Engineer: The target is an archaeal HPF/RaiA family ribosome-associated protein.

Target sequence: MSGGTPKTKPEHIQFVGVSELSPEDQESVSKITTEHYDKIKRSVHNLTNLTVHVKTYQQDGNRKKYSMHVRVDTPTKQQFVSTNSDDWELPKALHKAFEDIMNQIHHKLHTDVSRPS

Starting nanobody, numbered sequentially along the chain: QLQLVETGGGLVKPGGSLRLSCVVSGKTSRKLYMAWVRQAPGKELEWVSSIKWNSDTTYYEDSVKGRFTISTDNAKNTLYLQMSSLKPEDTAVYYCAYSLVPYGYYKNNFLHWGQGTQVTVSS

The predicted pose of the binder on its target:
Amino acid sequence: MSGGTPKTKPEHIQFVGVSELSPEDQESVSKITTEHYDKIKRSVHNLTNLTVHVKTYQQDGNRKKYSMHVRVDTPTKQQFVSTNSDDWELPKALHKAFEDIMNQIHHKLHTDVSRPS
Amino acid sequence: QLQLVETGGGLVKPGGSLRLSCVVSGKTSRKLYMAWVRQAPGKELEWVSSIKWNSDTTYYEDSVKGRFTISTDNAKNTLYLQMSSLKPEDTAVYYCAYSLVPYGYYKNNFLHWGQGTQVTVSS
Repeated sequence: MSGGTPKTKPEHIQFVGVSELSPEDQESVSKITTEHYDKIKRSVHNLTNLTVHVKTYQQDGNRKKYSMHVRVDTPTKQQFVSTNSDDWELPKALHKAFEDIMNQIHHKLHTDVSRPS
Repeated sequence: QLQLVETGGGLVKPGGSLRLSCVVSGKTSRKLYMAWVRQAPGKELEWVSSIKWNSDTTYYEDSVKGRFTISTDNAKNTLYLQMSSLKPEDTAVYYCAYSLVPYGYYKNNFLHWGQGTQVTVSS
């Protein structure tokens, strides 16, 4: 009972384009992603990878716009991908991306009548 | 710019103790995770322990659990690793690192690294 605890190592989360962000934005990416990772894992029961790619664009002078590419891979080779989640505020863009991911997951689960209950 | 400087390494006999320190400096918040990562000669990097700054939440690799204690001192902006019951296999360069996640081995999740401090456990 006390031995055999599953490994909790977060090797399933990969970040791209985050090292260049401000410390506040790095904290937001870490917090928002980790919270959604848990929700996604519960919804798909198992996941092999969560990739968060932050693209930063300079537009109209000094203001930066953020575009999020989020991908979830499962052992059954399903993928859930969000790619058009843009905003001038990084946390908003990231929340939009994860909402898109969750909507896709919920839609798949509701249409898959072969899933055990 | 965030800078991490490790000190406290040295030569110690098996069963001995050392305390590593990592002084964190820079103008940025330290609200992500701090980690100790080590590399033995000829081996890959190995995550050792992590802590969320200003938190009691700690994480340890199985082989060091019960022997190593990670902690922070906010007044000194310093991360510590108290190592006890040291074994020859603990011989490595120990790095302090700033991490996006609480634990793990994917190197791109570590944003900043110190230069390392050598720990040698030998008779």

Analyst: The structures and binding effects discussed here are all computed, and only experiments could confirm them.

Engineer: The first step is L32H/Y103W, in the binder's CDR1 and CDR3 loops. What happens?

Analyst: Predicted binding is weaker. Histidine makes position 32 more polar and tryptophan enlarges the ring at 103, but neither this variant nor the start has a reliable pose, so contacts cannot explain the loss. The start remains the parent sequence.

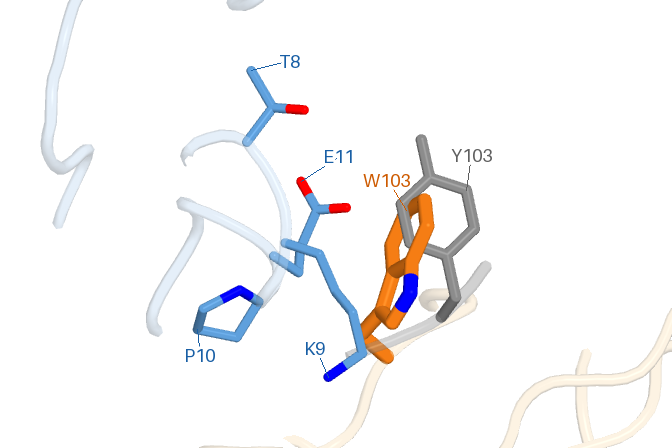
Y103W is shown with target T8, K9, P10 and E11, with the old side chain gray, the new one orange and target residues blue. Throughout, dashed lines are the polar contacts of just the one model drawn; some don't hold up in repeat predictions, and the text doesn't count them.

Engineer: What about L32K/N109M, again pairing CDR1 with CDR3?

Analyst: This also weakens predicted binding. A hydrophobic leucine becomes a charged lysine, while a polar asparagine becomes a hydrophobic methionine. The binder's placement stays uncertain, and neither replacement can be singled out.

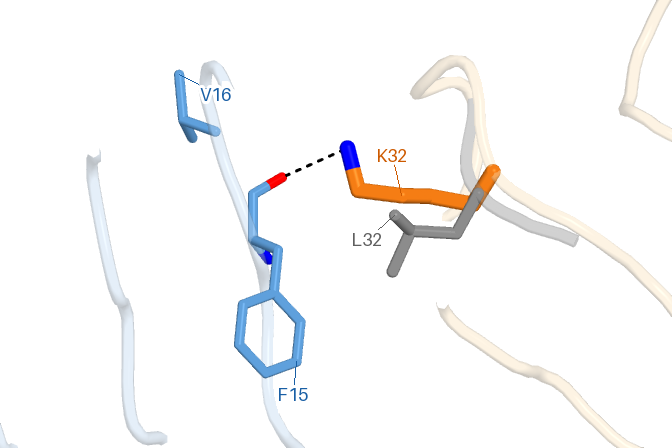
L32K is shown with target F15 and V16, the old binder overlaid on the new pose.

Engineer: How does Y33N/N109E compare with the start?

Analyst: It is predicted to bind more weakly. CDR1 loses an aromatic ring and CDR3 gains a negative charge, though without a dependable model of the complex it is unclear what either would meet.

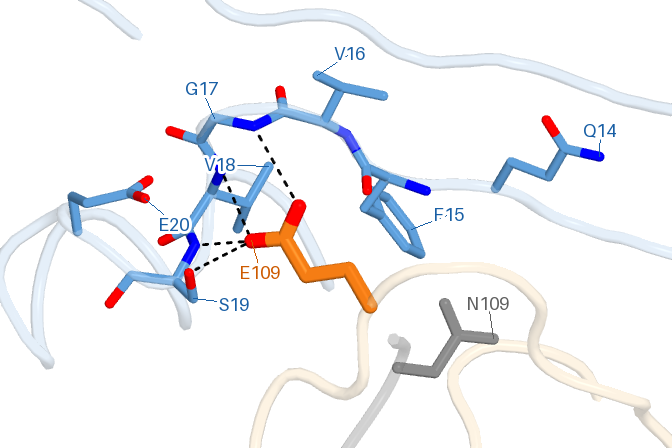
N109E appears with the target stretch from Q14 to E20.

Engineer: And L100R/N108W, both in CDR3?

Analyst: Predicted binding falls. Both side chains grow, and position 100 trades a hydrocarbon for a positive charge. The docking is too doubtful to say whether bulk or charge is responsible.

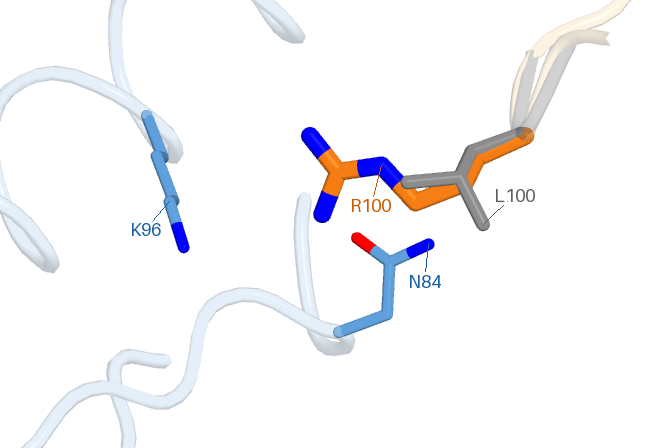
L100R is drawn with target N84 and K96, the old binder superimposed on the new pose.

Engineer: What does Y105W/L111H do in the same loop?

Analyst: It gives weaker predicted binding. Position 105 gets a larger ring and 111 a more polar side chain, and the binder still has no settled position on the target.

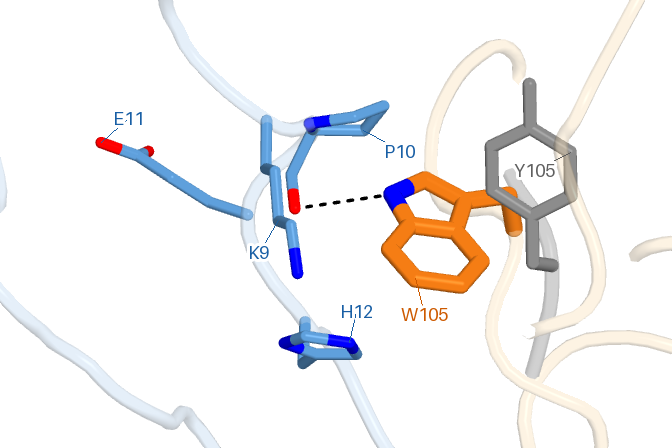
Y105W is shown with target K9, P10, E11 and H12.

Engineer: Suppose the only replacement is Y105Q.

Analyst: Predicted binding is about the same. The glutamine makes no lasting contact with the target, and losing the tyrosine ring seems to cost little in this background. The parent sequence is unchanged.

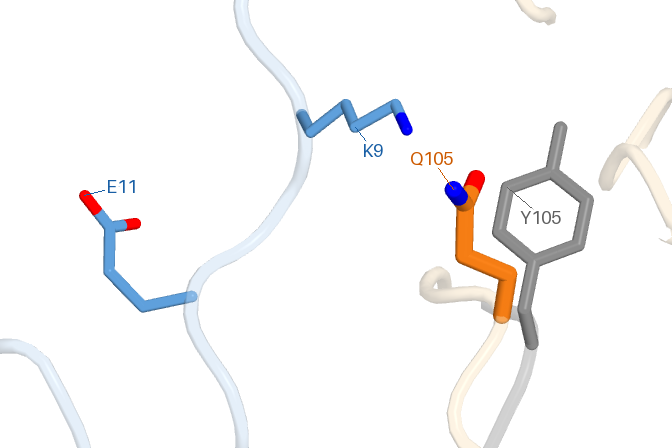
Y105Q appears with target K9 and E11.

Engineer: How does L32W/Y98G fare?

Analyst: The prediction is for weaker binding. CDR1 gains a bulky ring while the base of CDR3 loses one. Glycine might loosen that loop, but there is no trustworthy pose to support the idea.

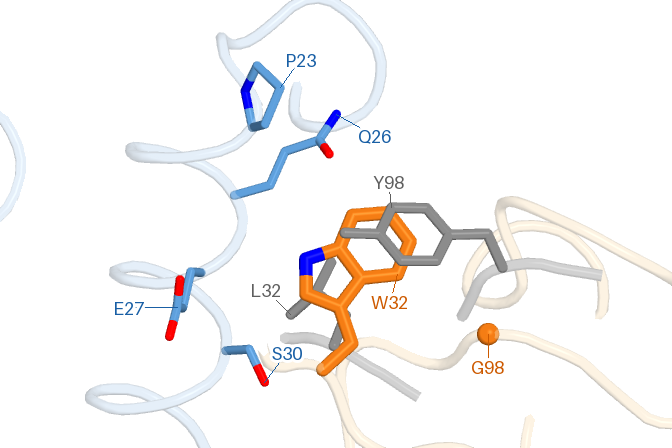
L32W/Y98G is drawn with target P23, Q26, E27 and S30.

Engineer: What about T28E/L32G, entirely within CDR1?

Analyst: Predicted binding is weaker here too. The pair adds an acid and removes the leucine side chain, and the pose stays unresolved. Each loss of binder L32 so far has come with another replacement, so these steps only suggest that leucine is useful.

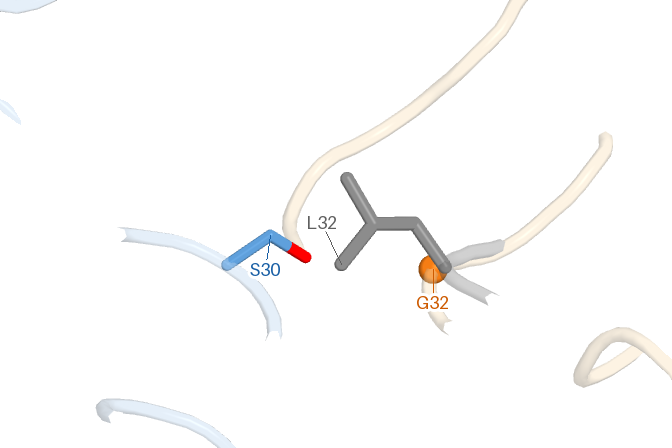
L32G is shown with target S30, the old binder overlaid on the new pose.

Engineer: And Y103W/N108I in CDR3?

Analyst: There is little change in predicted binding. A larger aromatic at 103 and a hydrophobic side chain at 108 leave the placement uncertain, and the pair is not kept.

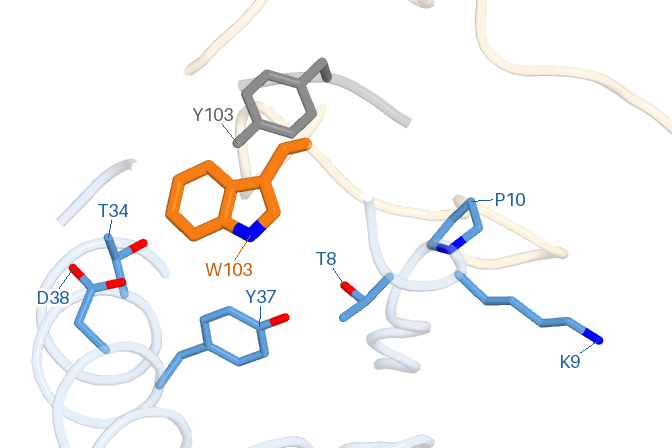
Y103W appears with target T8, K9, P10, T34, Y37 and D38.

Engineer: What comes of L100N/Y103Q?

Analyst: Weaker predicted binding. Two largely hydrophobic CDR3 side chains become neutral amides, which may remove useful packing surface, but no reliable contacts confirm that. The start is still the parent sequence.

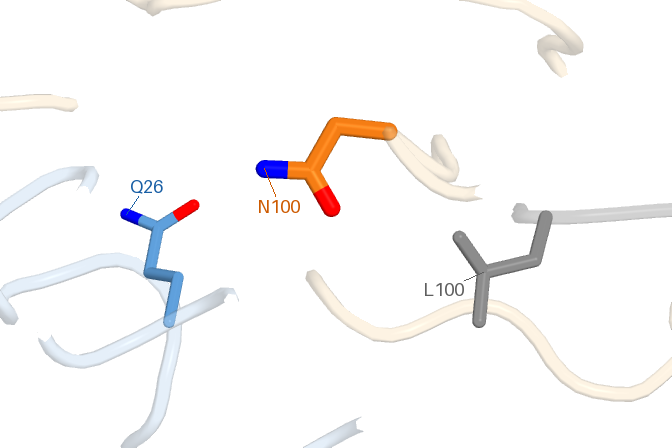
L100N is drawn with target Q26, the old binder superimposed on the new pose.

Engineer: The next step is Y103R/N108S. How does it compare?

Analyst: Predicted binding is far stronger, and this becomes the parent sequence. Where the start had no dependable pose, CDR3 now has defined contacts. Binder R103 lies against target P10 and E11, hydrogen-bonds to the backbone of target K9 and forms a salt bridge with E11. Its own backbone also hydrogen-bonds to E11. Binder S108 rests on target F15, in a strand, and hydrogen-bonds to that residue's backbone.

Arginine plausibly suits a loop offering both an acid and exposed backbone, while serine is small enough to approach a strand closely. Since they arrive together, the credit belongs to the pair.

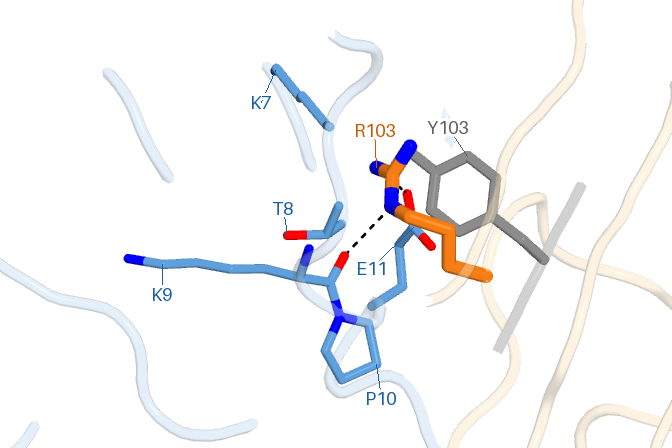
Y103R is shown with the target loop from K7 to E11.

Engineer: On that parent sequence, what does Y106D do?

Analyst: It strengthens predicted binding and is carried forward. The contacts do not explain why. The CDR3 tyrosine packed against target H12, I13 and Q14 and hydrogen-bonded to target N49, whereas aspartate only grazes I13 and Q14. A smaller or charged residue may suit the loop's shape, but that is conjecture.

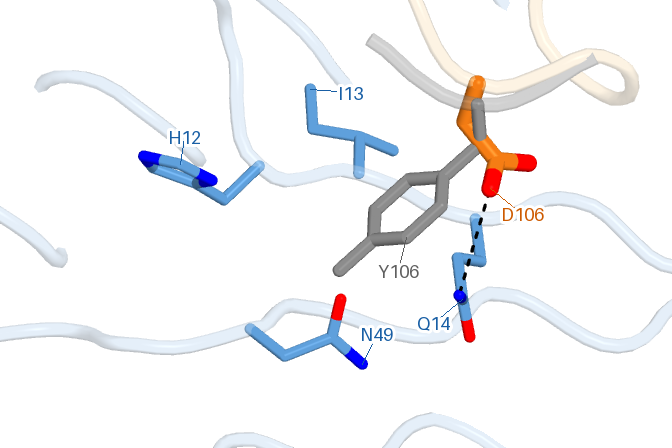
Y106D appears with target H12, I13, Q14 and N49.

Engineer: What if the tyrosine returns as part of D106Y/S108D?

Analyst: Predicted binding is much weaker, so the parent sequence stands. Binder Y106 regains its former contacts, and D108, like serine, touches target F15 and hydrogen-bonds to its backbone. The contacts therefore give no clear cause. Undoing the previous step probably contributes, and an acid at 108 may add to the cost.

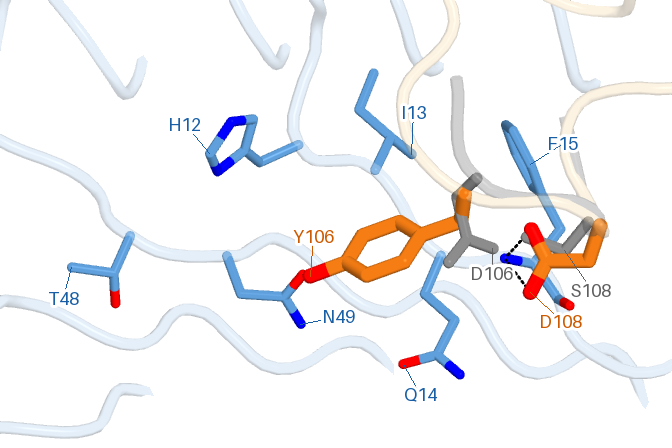
D106Y/S108D is drawn with target H12 through F15, T48 and N49.

Engineer: How about R103K, which keeps the positive charge?

Analyst: Predicted binding is essentially level, and arginine stays. The pose does move: lysine has no persistent target contact, binder D62 loses its hydrogen bond to target T8, and binder P102 comes off target E11. The contacts do not account for so little change, which cautions against treating arginine's particular hydrogen bonds as indispensable.

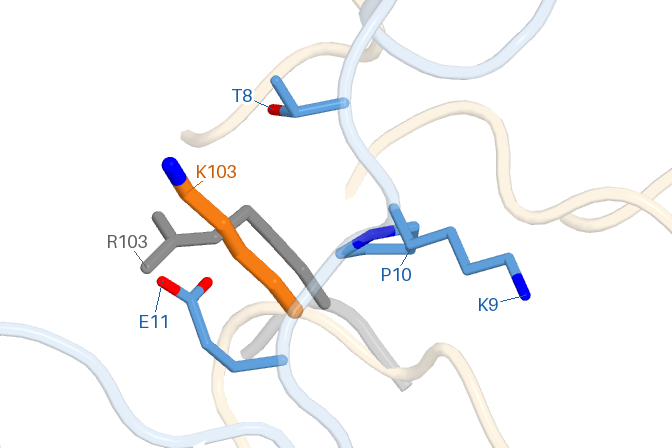
R103K is shown with target T8, K9, P10 and E11.

Engineer: And S108D by itself?

Analyst: Predicted binding drops sharply. With serine, position 108 sits against target F15 and bonds to its backbone; with aspartate, the binder can no longer be placed reliably. This replacement is thus damaging even without Y106. One reading is that a charged group sheds its water at too high a cost beside a phenyl ring and backbone carbonyls. Serine is retained.

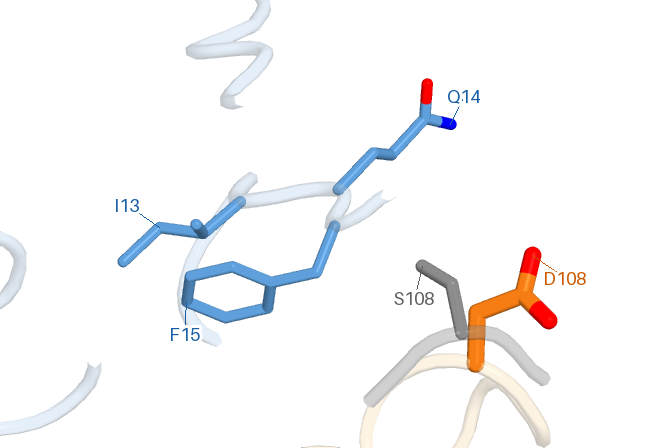
S108D appears with target I13, Q14 and F15.

Engineer: What is the result of V101M/Y105I, both in CDR3?

Analyst: Stronger predicted binding, and both replacements join the parent sequence. Binder V101 touched target E11, F15 and T34. Methionine keeps those and also reaches target I13 and T33, as might be expected of a longer, flexible hydrophobic chain fitting between strand and helix. Binder I105 keeps the packing on target P10 but gives up tyrosine's packing and hydrogen bond with target H12.

Nearby, binder R103 gains a salt bridge with target D38, the G104 backbone hydrogen-bonds to target E11, and D106 settles against target Q14. The whole loop seems to seat better, though neither replacement is isolated as the cause.

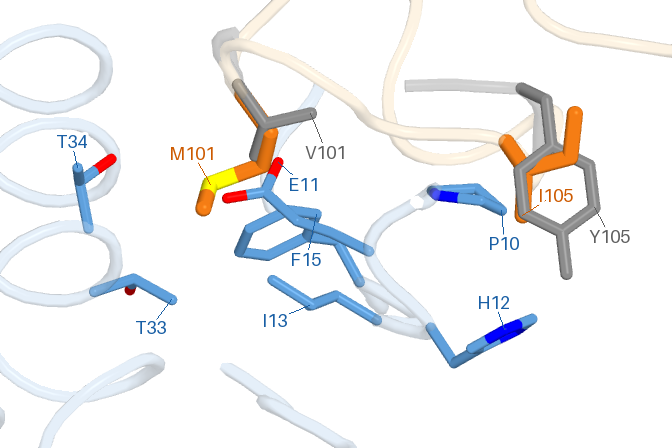
V101M/Y105I is drawn with target P10 through I13, F15, T33 and T34.

Engineer: What happens with R103G?

Analyst: Predicted binding becomes far weaker, and arginine is kept. It engaged target K7, K9, P10, E11 and D38, while glycine holds no stable contact. The pose shifts, binder framework residues W47 and D62 lose their contacts with target T8, and binder M101 leaves target E11. Given that lysine was tolerated earlier, a long, positively charged side chain may be what matters. Glycine's extra backbone freedom could also unsettle CDR3.

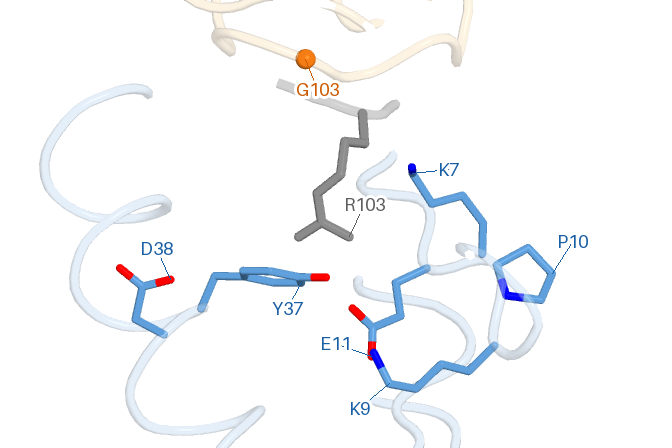
R103G is shown with target K7, K9, P10, E11, Y37 and D38.

Engineer: Back in CDR1, what does L32Q do alone?

Analyst: It weakens predicted binding, so leucine stays. Binder L32 lies against E27 on the target helix. Glutamine instead hydrogen-bonds to the backbone of target Q26, and binder S29 loses its packing on E27, although binder M101 picks up target Y37. Leucine may cover the nonpolar stem of that glutamate in a way the new hydrogen bond cannot make up for. That would fit the earlier paired losses with histidine, lysine, tryptophan and glycine here.

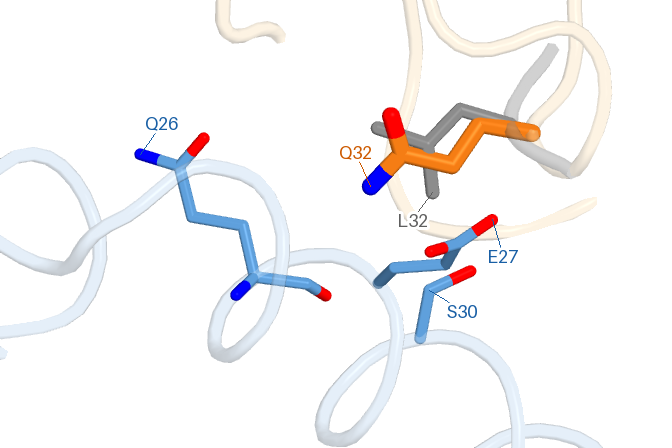
L32Q appears with target Q26, E27 and S30.

Engineer: How does Y33H/S108K turn out?

Analyst: Predicted binding is much weaker. In CDR1, Y33 only brushed target S30, and histidine has no consistent contact. In CDR3, K108 leans on target Q14 instead of F15 and bonds to F15 backbone to backbone. Neighbouring binder N109 loses both its hydrogen bond to the target I13 backbone and its packing on F15.

New contacts from binder L32, I105 and D106 to target Q26, E11 and I13, respectively, do not compensate. Together with S108D, this suggests that 108 favors a small, uncharged residue, though Y33H may share the blame.

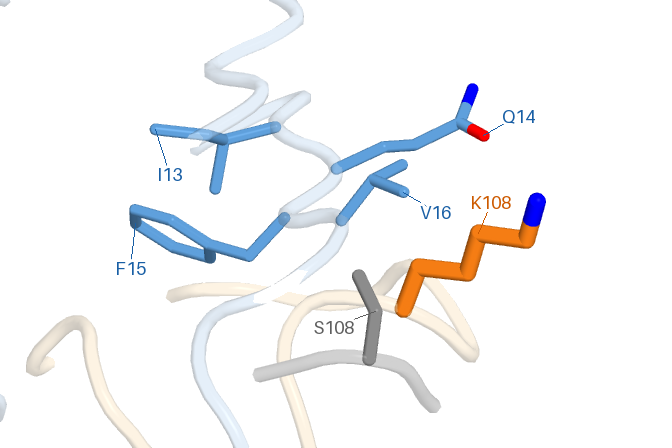
S108K is drawn with target I13, Q14, F15 and V16.

Engineer: Which design is best overall?

Analyst: It is the parent sequence carrying V101M/Y103R/Y105I/Y106D/N108S, all in CDR3. Its predicted binding is far stronger than the start's, and its interface is modelled with confidence.

Final sequence: QLQLVETGGGLVKPGGSLRLSCVVSGKTSRKLYMAWVRQAPGKELEWVSSIKWNSDTTYYEDSVKGRFTISTDNAKNTLYLQMSSLKPEDTAVYYCAYSLMPRGIDKSNFLHWGQGTQVTVSS

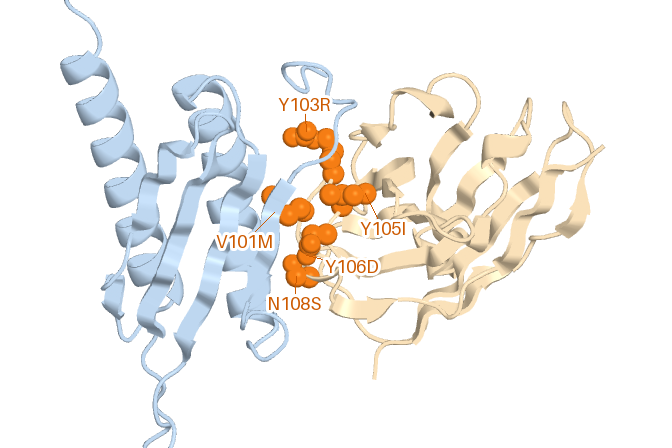
The whole final complex is shown with the target pale blue, the binder pale orange and the side chains that differ from the start as orange spheres.

Engineer: So what does this target want from a binder?

Analyst: The predictions favor a CDR3 that follows the target's loop and strand from K7 to F15 while reaching the adjacent helix. At binder 103 they favor a long, positive side chain, with arginine pairing with target E11 and D38. At 108 they favor a small, neutral serine, which joins binder N109 in bonding to the strand's backbone.

Hydrophobic packing surrounds these polar contacts: binder L100 on target F15, V18 and Q26, binder M101 between strand and helix, binder I105 on target P10, and binder L32 on target E27. The support for M101 and I105 comes only as a pair. Binder framework residues W47 and D62 also hold the target loop around T8.

The predictions argue against glycine at binder 103, aspartate and probably lysine at 108, and trading leucine for a polar residue at 32. At 106 they favor aspartate over tyrosine, even though tyrosine touches more of the target.